Fitting a nanobody to a cupin domain from Brevibacillus

A protein surface that mixes aromatic rings, aliphatic side chains and charges poses a problem of balance: a binder has to cover the nonpolar parts without leaving buried polar groups short of partners. This site on a cupin type-2 domain-containing protein from Brevibacillus is such a surface, with tryptophan, tyrosine and serine in its loops, and leucine beside glutamate and lysine in its strands.

Target sequence: MEKVNVAQHLSRLQDSWSSLVVGEMNDTSIKLEKLQGEYPWQQNEQKDELLFVVKGRLLLMYHERNIWVEAGEFIVVPKGVSYKLFIPNGDCHLLAIEPKKFAALKRCS

Starting nanobody (VHH): QLQLVESGGGLVQAGGSMRLSCAASRNIEFYILGWHRQAPGKQRELVAKIVGTRTEYADSVKGRFTISRDNTKNTVYLQMNSLKVEDTAVYYCAAKRPLSDDYYWGQGTQVTVSS

Here is the predicted structure of the unmutated complex.
Amino acid sequence: MEKVNVAQHLSRLQDSWSSLVVGEMNDTSIKLEKLQGEYPWQQNEQKDELLFVVKGRLLLMYHERNIWVEAGEFIVVPKGVSYKLFIPNGDCHLLAIEPKKFAALKRCS
Amino acid sequence: QLQLVESGGGLVQAGGSMRLSCAASRNIEFYILGWHRQAPGKQRELVAKIVGTRTEYADSVKGRFTISRDNTKNTVYLQMNSLKVEDTAVYYCAAKRPLSDDYYWGQGTQVTVSS
């Protein structure tokens, strides 16, 4: 087992099409994201997501509510909830936890 | 399931222009949208993506290609100008939700640039 320095990985992360998976726990993935600016409204029909802010802050917009999530805080977004992320200044460093998909066949045990 | 269908590819002379379209089976406003391409014998590469109103491009196409979208038509576009022979590839429309590794891909459309 190896520890993961989240801040170190995030400091080196560049924008990409894919998230950086840094760990797995049971049927969940632990991913790092570096966000900036405005993201589209989204709805995850199949999965709950935990969003933990490592650095910076993000605005989670949903329905009639806007929720600031500050560094050291997290929020769980239930499946089926439409929401939008907005990062007003600089970058937001995020650790996300969500269910993972496995290949039909596992690697050898 | 989001389905994506590309159109608009074909043969074009170097220096010419072409516009690709990607029709989505449902609302695209929930997605980060992009175009990738794969030339023969090469790996698939991101060409352009659009996140909300923000666009990003591969260095090889900056200033020549423009990604855009029309949410009312559930369609994303790639305008390709000043085409070069090295732009010859199969172009794939792609979509993903923010914070997700799950991708939706089109079947691709061939773009061939002749000298």

All structures and outcomes here were computed, so they describe predicted interfaces that no experiment has tested. Residues are numbered sequentially along each chain, not by an antibody scheme. Each step made one substitution in the running best, initially the starting nanobody, whose binding loops are called CDR1, CDR2 and CDR3.

The first step was Tyr103Trp in CDR3, where the tyrosine lay against target Trp17 and hydrogen-bonded to target Ser18. The variant was inferior by the score and was dropped. It could not be placed on the target with confidence, so its contacts were unknown, but the larger indole may have been too bulky for the space beside Trp17.

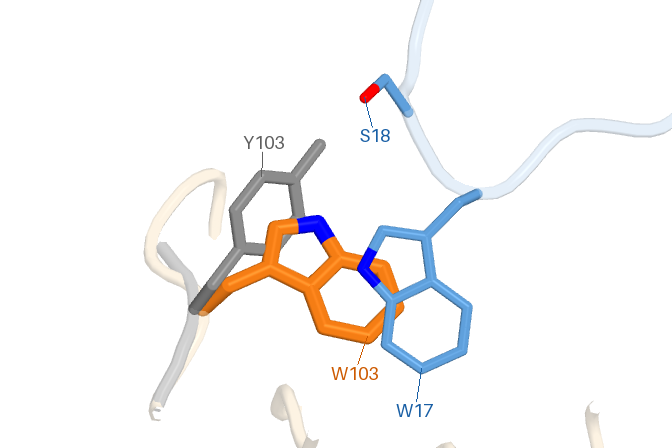
Tyr103Trp laid onto the earlier design's pose, with the old side chain gray, the new one orange and target Trp17 and Ser18 blue. In every panel, a dashed line is a polar contact in that particular model; the text follows the consensus of the predictions, so the two can differ.

Ser100Tyr replaced a CDR3 serine that only grazed target Ser19, Lys31, Glu33 and Glu98. By the score, this was inferior to the starting design. No reliable binding arrangement emerged. One possibility is that a large ring was hard to accommodate among these polar and charged groups.

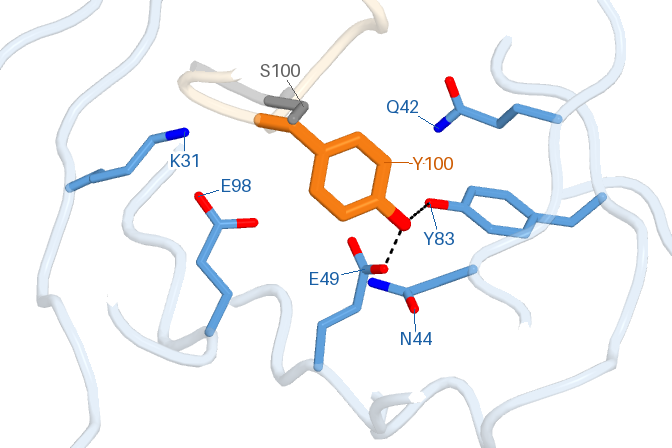
Ser100Tyr with target Lys31, Gln42, Asn44, Glu49, Tyr83 and Glu98.

In CDR2, Lys49Leu changed a lysine that rested on target Trp17. The result was superior by the score and became the running best. Leucine touched both Ser16 and Trp17 of the target. Elsewhere, binder His36 gained a hydrogen bond to Trp17, binder Arg54 gained one to Ser16, and binder Leu46 met target Asp15. Leucine probably covered the ring without the cost of burying a charge, letting its neighbors settle against the same loop.

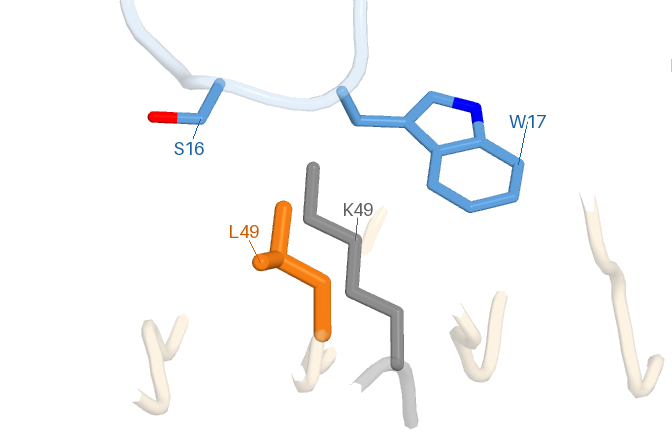
Lys49Leu beside target Ser16 and Trp17.

Arg54Asn shortened a CDR2 residue that hydrogen-bonded to target Ser16, Tyr39 and the backbone of Gln36, while also leaning on Gln36. It proved far inferior by the score and was discarded. Asparagine hardly reached Gln36 and was presumably too short to span these partners. Binder Asp101 gained a salt bridge to target Lys31, but binder Phe30 and Leu99 lost contact with target Trp41 and Leu94, respectively.

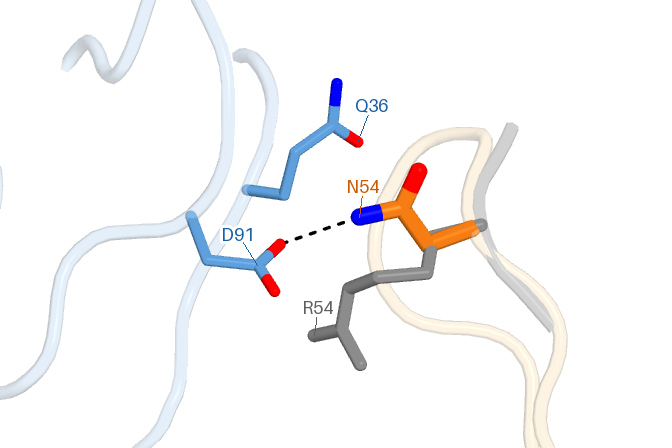
Arg54Asn with target Gln36 and Asp91, the old binder laid onto the new pose.

Phe30Ile exchanged the CDR1 ring that touched target Trp41 for a branched aliphatic group. The score was essentially unchanged, and phenylalanine stayed. Ile30 made a backbone hydrogen bond to target Gln42, which binder Arg97 now also touched. Binder Asp101 paired with target Lys31, while binder Leu99 parted from target Glu33. These gains and losses may have roughly cancelled.

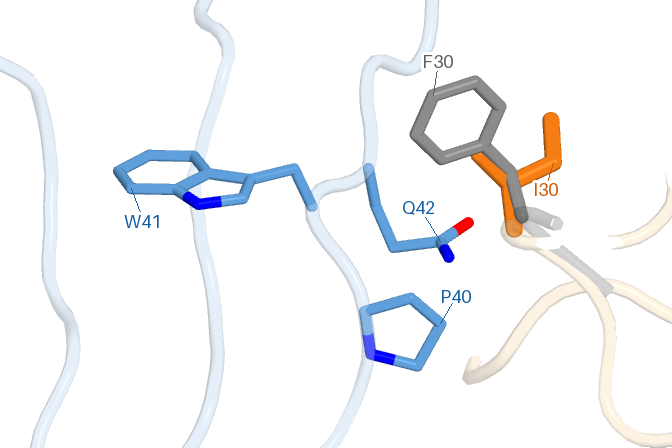
Phe30Ile near target Pro40, Trp41 and Gln42.

Next came Glu56Asp in CDR2. The glutamate hydrogen-bonded to the side chain and backbone of target Ser16 and to target Gln36. The substitution was inferior by the score and was not kept. Aspartate made only glancing contact with Gln36. Since the charge was the same, the likely cause was reach: losing a single methylene can pull a carboxylate out of hydrogen-bonding range.

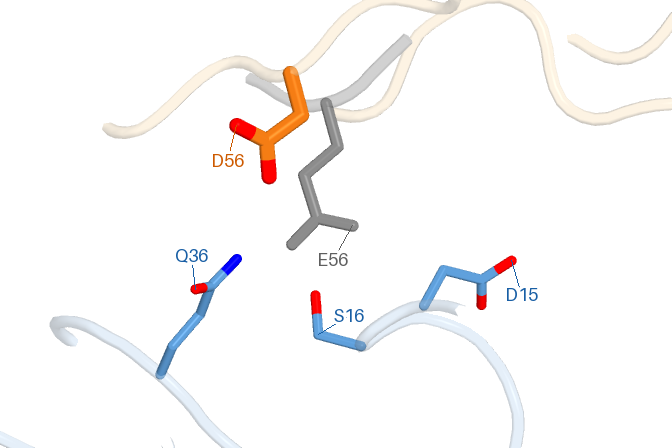
Glu56Asp with target Asp15, Ser16 and Gln36.

Gly34Lys added a long, charged side chain at a CDR1 position that just brushed target Trp17. This variant came out far inferior by the score, and glycine remained. The modelling gave no dependable placement. A glycine so near the ring may have left no room for lysine, whose charge would also be costly to bury.

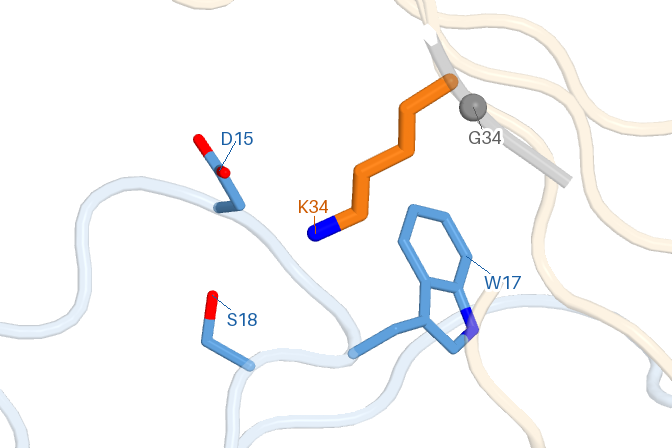
Gly34Lys near target Asp15, Trp17 and Ser18.

Asp102Ser removed a CDR3 carboxylate that formed a salt bridge with target Lys101. The score marked it inferior to the running best. Serine had no lasting contact with the target, the nanobody shifted, and binder Leu99 lost its backbone hydrogen bond to target Lys31. The aspartate may have helped hold CDR3 in position.

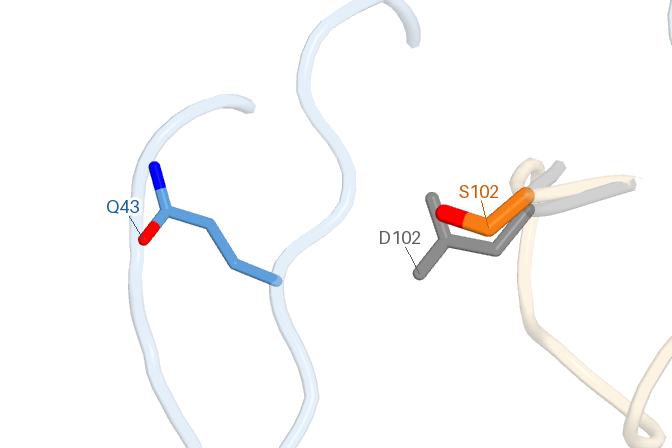
Asp102Ser with target Gln43, the old binder laid onto the new pose.

Ile32Tyr enlarged a CDR1 side chain that sat against both Trp17 and Tyr39 of the target. It was far inferior by the score and was set aside. The complex could not be modelled confidently. Aromatic neighbors do not always welcome another ring, and isoleucine probably filled a space too tight for tyrosine.

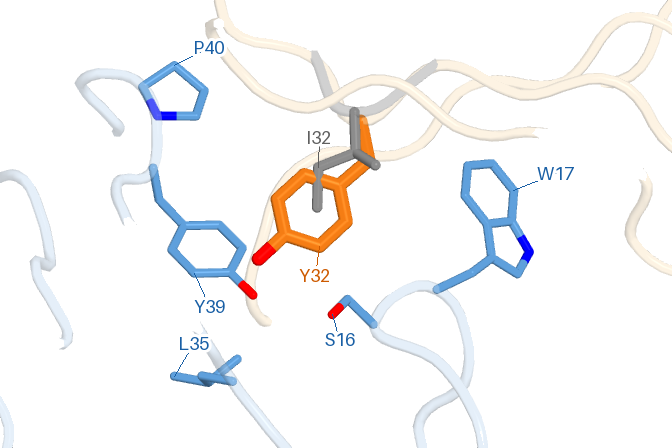
Ile32Tyr laid onto the earlier design's pose, with target Ser16, Trp17, Leu35, Tyr39 and Pro40.

Pro98Arg altered a CDR3 proline that lay along target Tyr39, Pro40 and Gln42. The two designs were about level by the score, so proline was retained. Arginine formed a salt bridge with target Glu33, hydrogen-bonded to target Gln42 and Tyr83, and touched target Tyr39 and Leu85. However, binder Leu99 left target Leu35, Leu51 and Leu85 for target Lys31 and Ala96. The new polar bonds seem to have been paid for with nonpolar packing next door.

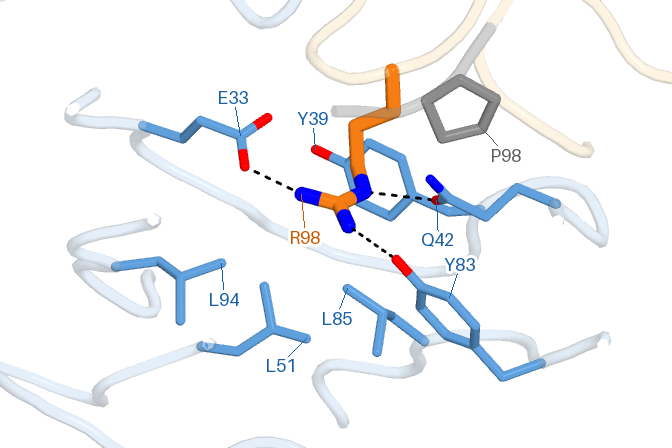
Pro98Arg among target Glu33, Tyr39, Gln42, Leu51, Tyr83, Leu85 and Leu94.

Gly52Val put a side chain on a CDR2 glycine that had no consistent contact with the target. Superior by the score, it joined Lys49Leu in the running best. Valine nestled against target Glu38, Tyr39 and Pro40. A compact nonpolar group probably helped by covering more of this loop, next to where binder Val51 already met Tyr39.

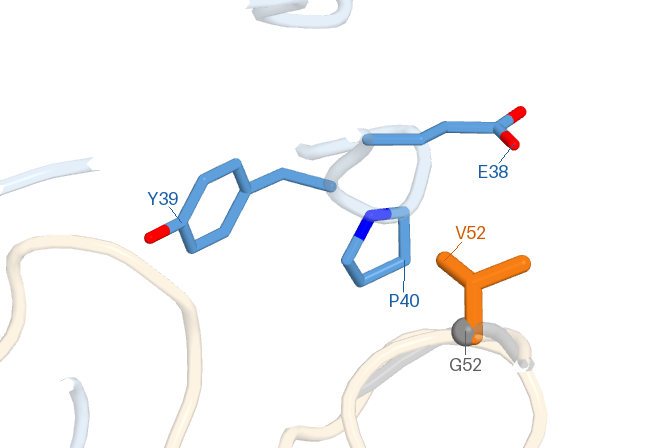
Gly52Val beside target Glu38, Tyr39 and Pro40.

Lys96Met changed a CDR3 lysine that lay against target Trp17 and hydrogen-bonded to its backbone. The variant was far inferior by the score and went no further. It yielded no trustworthy pose. Methionine resembles the hydrocarbon stem of lysine but lacks the ammonium group, which suggests that the hydrogen bond mattered. Unlike the lysine at binder position 49, this one had a polar partner on the target.

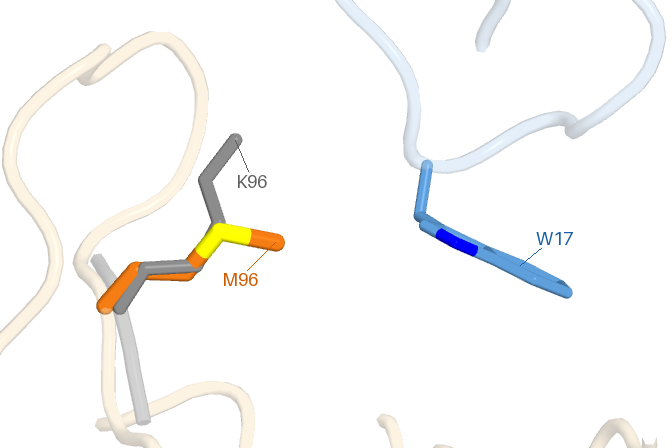
Lys96Met with target Trp17.

Pro98Val returned to the proline resting on target Tyr39, Pro40 and Gln42. The score hardly moved, and the running best stood. Valine kept contact with Tyr39 and Gln42 and added a backbone hydrogen bond to Gln42, while binder Asp102 lost its salt bridge to target Lys101. Again, a local gain may have been offset elsewhere in the loop.

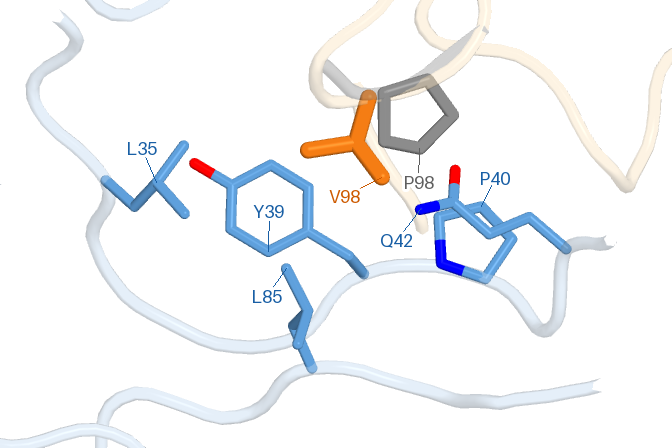
Pro98Val with target Leu35, Tyr39, Pro40, Gln42 and Leu85.

Tyr103Ala cut back the CDR3 tyrosine, which still leaned on target Trp17, to a methyl group. This was superior by the score and was carried forward with Lys49Leu + Gly52Val. Alanine scarcely touched Trp17, so the contacts did not explain the gain. Taken with the result for tryptophan, it suggests that bulk here crowded the interface or constrained CDR3.

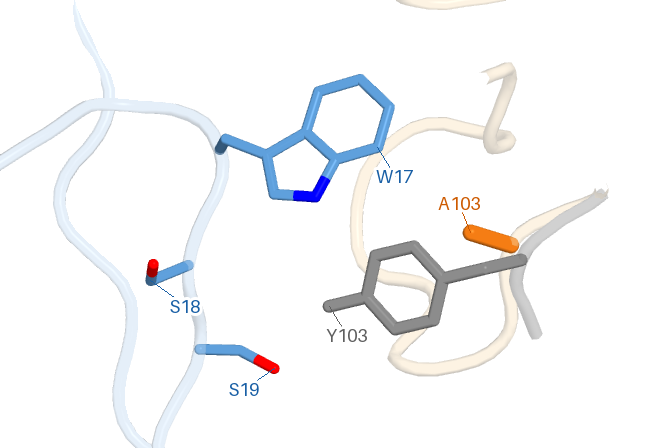
Tyr103Ala near target Trp17, Ser18 and Ser19.

Leu99Tyr replaced the CDR3 leucine that fitted against target Glu33, Leu35, Leu51 and Leu85 and made a backbone hydrogen bond to target Lys31. By the score it was far inferior, and leucine stayed. Tyrosine touched target Leu35, Tyr83 and Leu85 but not Leu51, and its backbone bond moved to Glu33. The long, flat side chain probably could not seat itself as leucine had.

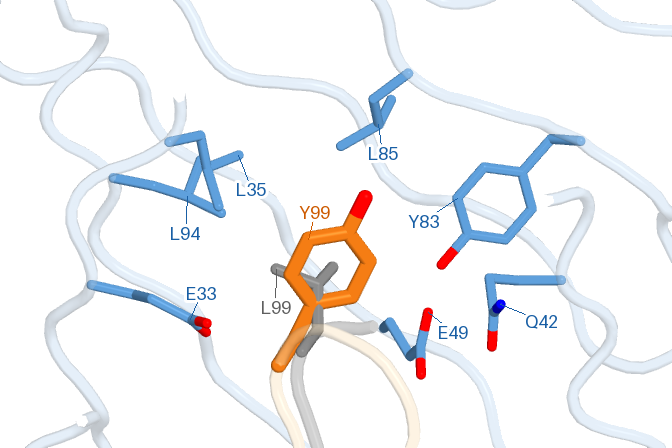
Leu99Tyr among target Glu33, Leu35, Gln42, Glu49, Tyr83, Leu85 and Leu94.

Pro98Val was then tried in the design carrying Ala103, where proline still touched target Tyr39, Pro40 and Gln42. It was comparable by the score and was not adopted. Valine contacted target Leu35, Tyr39, Gln42 and Leu85, with a backbone hydrogen bond to Gln42, and binder Leu99 reached target Glu49. In an apparently even trade, binder Phe30 left target Trp41 and binder Arg54 lost its bond to target Ser16.

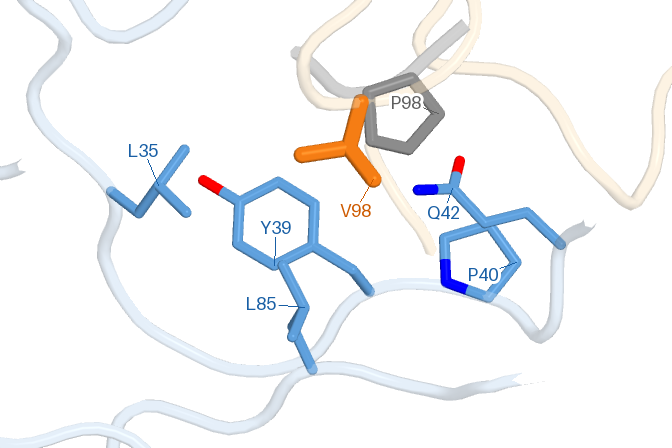
Pro98Val at this step, with target Leu35, Tyr39, Pro40, Gln42 and Leu85.

Leu99Asn placed a polar group of similar size where leucine met target Glu33, Leu35, Leu51 and Leu85 and bonded through its backbone to target Lys31. The change was inferior by the score and was rejected. The backbone bond survived, but the side-chain packing vanished, and binder Pro98 lost contact with target Tyr39. An amide was probably a poor match for this largely nonpolar patch.

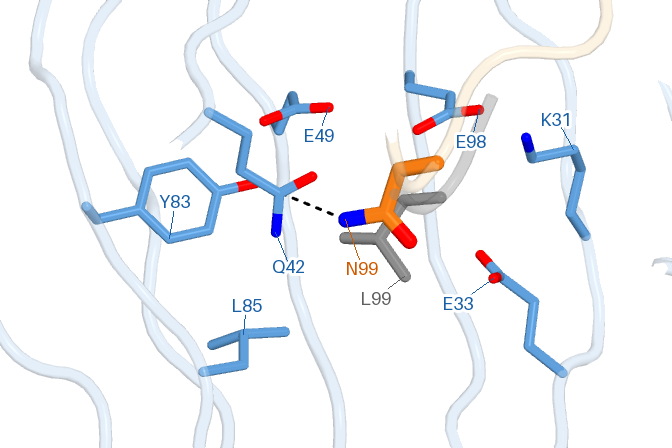
Leu99Asn with target Lys31, Glu33, Gln42, Glu49, Tyr83, Leu85 and Glu98.

The best design overall carried Lys49Leu + Gly52Val + Tyr103Ala. It was far superior to the start by the score, and its interface was predicted with moderate confidence.

Final sequence: QLQLVESGGGLVQAGGSMRLSCAASRNIEFYILGWHRQAPGKQRELVALIVVTRTEYADSVKGRFTISRDNTKNTVYLQMNSLKVEDTAVYYCAAKRPLSDDAYWGQGTQVTVSS

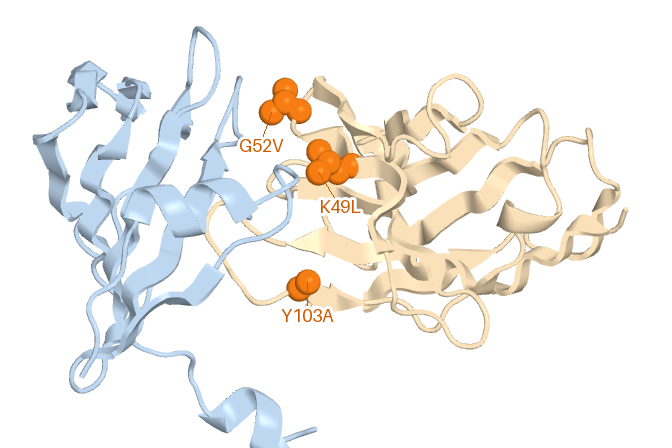
The whole final complex, with the target pale blue, the binder pale orange and the side chains that differ from the start as orange spheres.

The predictions favored a binder that surrounded target Trp17 and Tyr39 with closely fitting, mostly aliphatic groups. Binder Ile32, His36, Leu46, Leu49, Ala94 and Lys96 gathered around Trp17, while binder Ile32, Val51, Val52 and Pro98 covered Tyr39. On the strands, target Leu35, Leu51 and Leu85 were better served by leucine at binder position 99 than by an aromatic or polar replacement.

They also favored keeping polar residues that reached a partner: binder Arg54 and Glu56 for target Ser16 and Gln36, binder Lys96 for the backbone of target Trp17, and binder Asp102 near target Lys101. Binder positions 30 and 98 tolerated the alternatives tried without benefiting from them. For predicted binding, the changes to avoid were shortening or neutralizing those polar side chains and adding bulk at binder positions 32, 34, 99, 100 and 103, the last of which did best with alanine.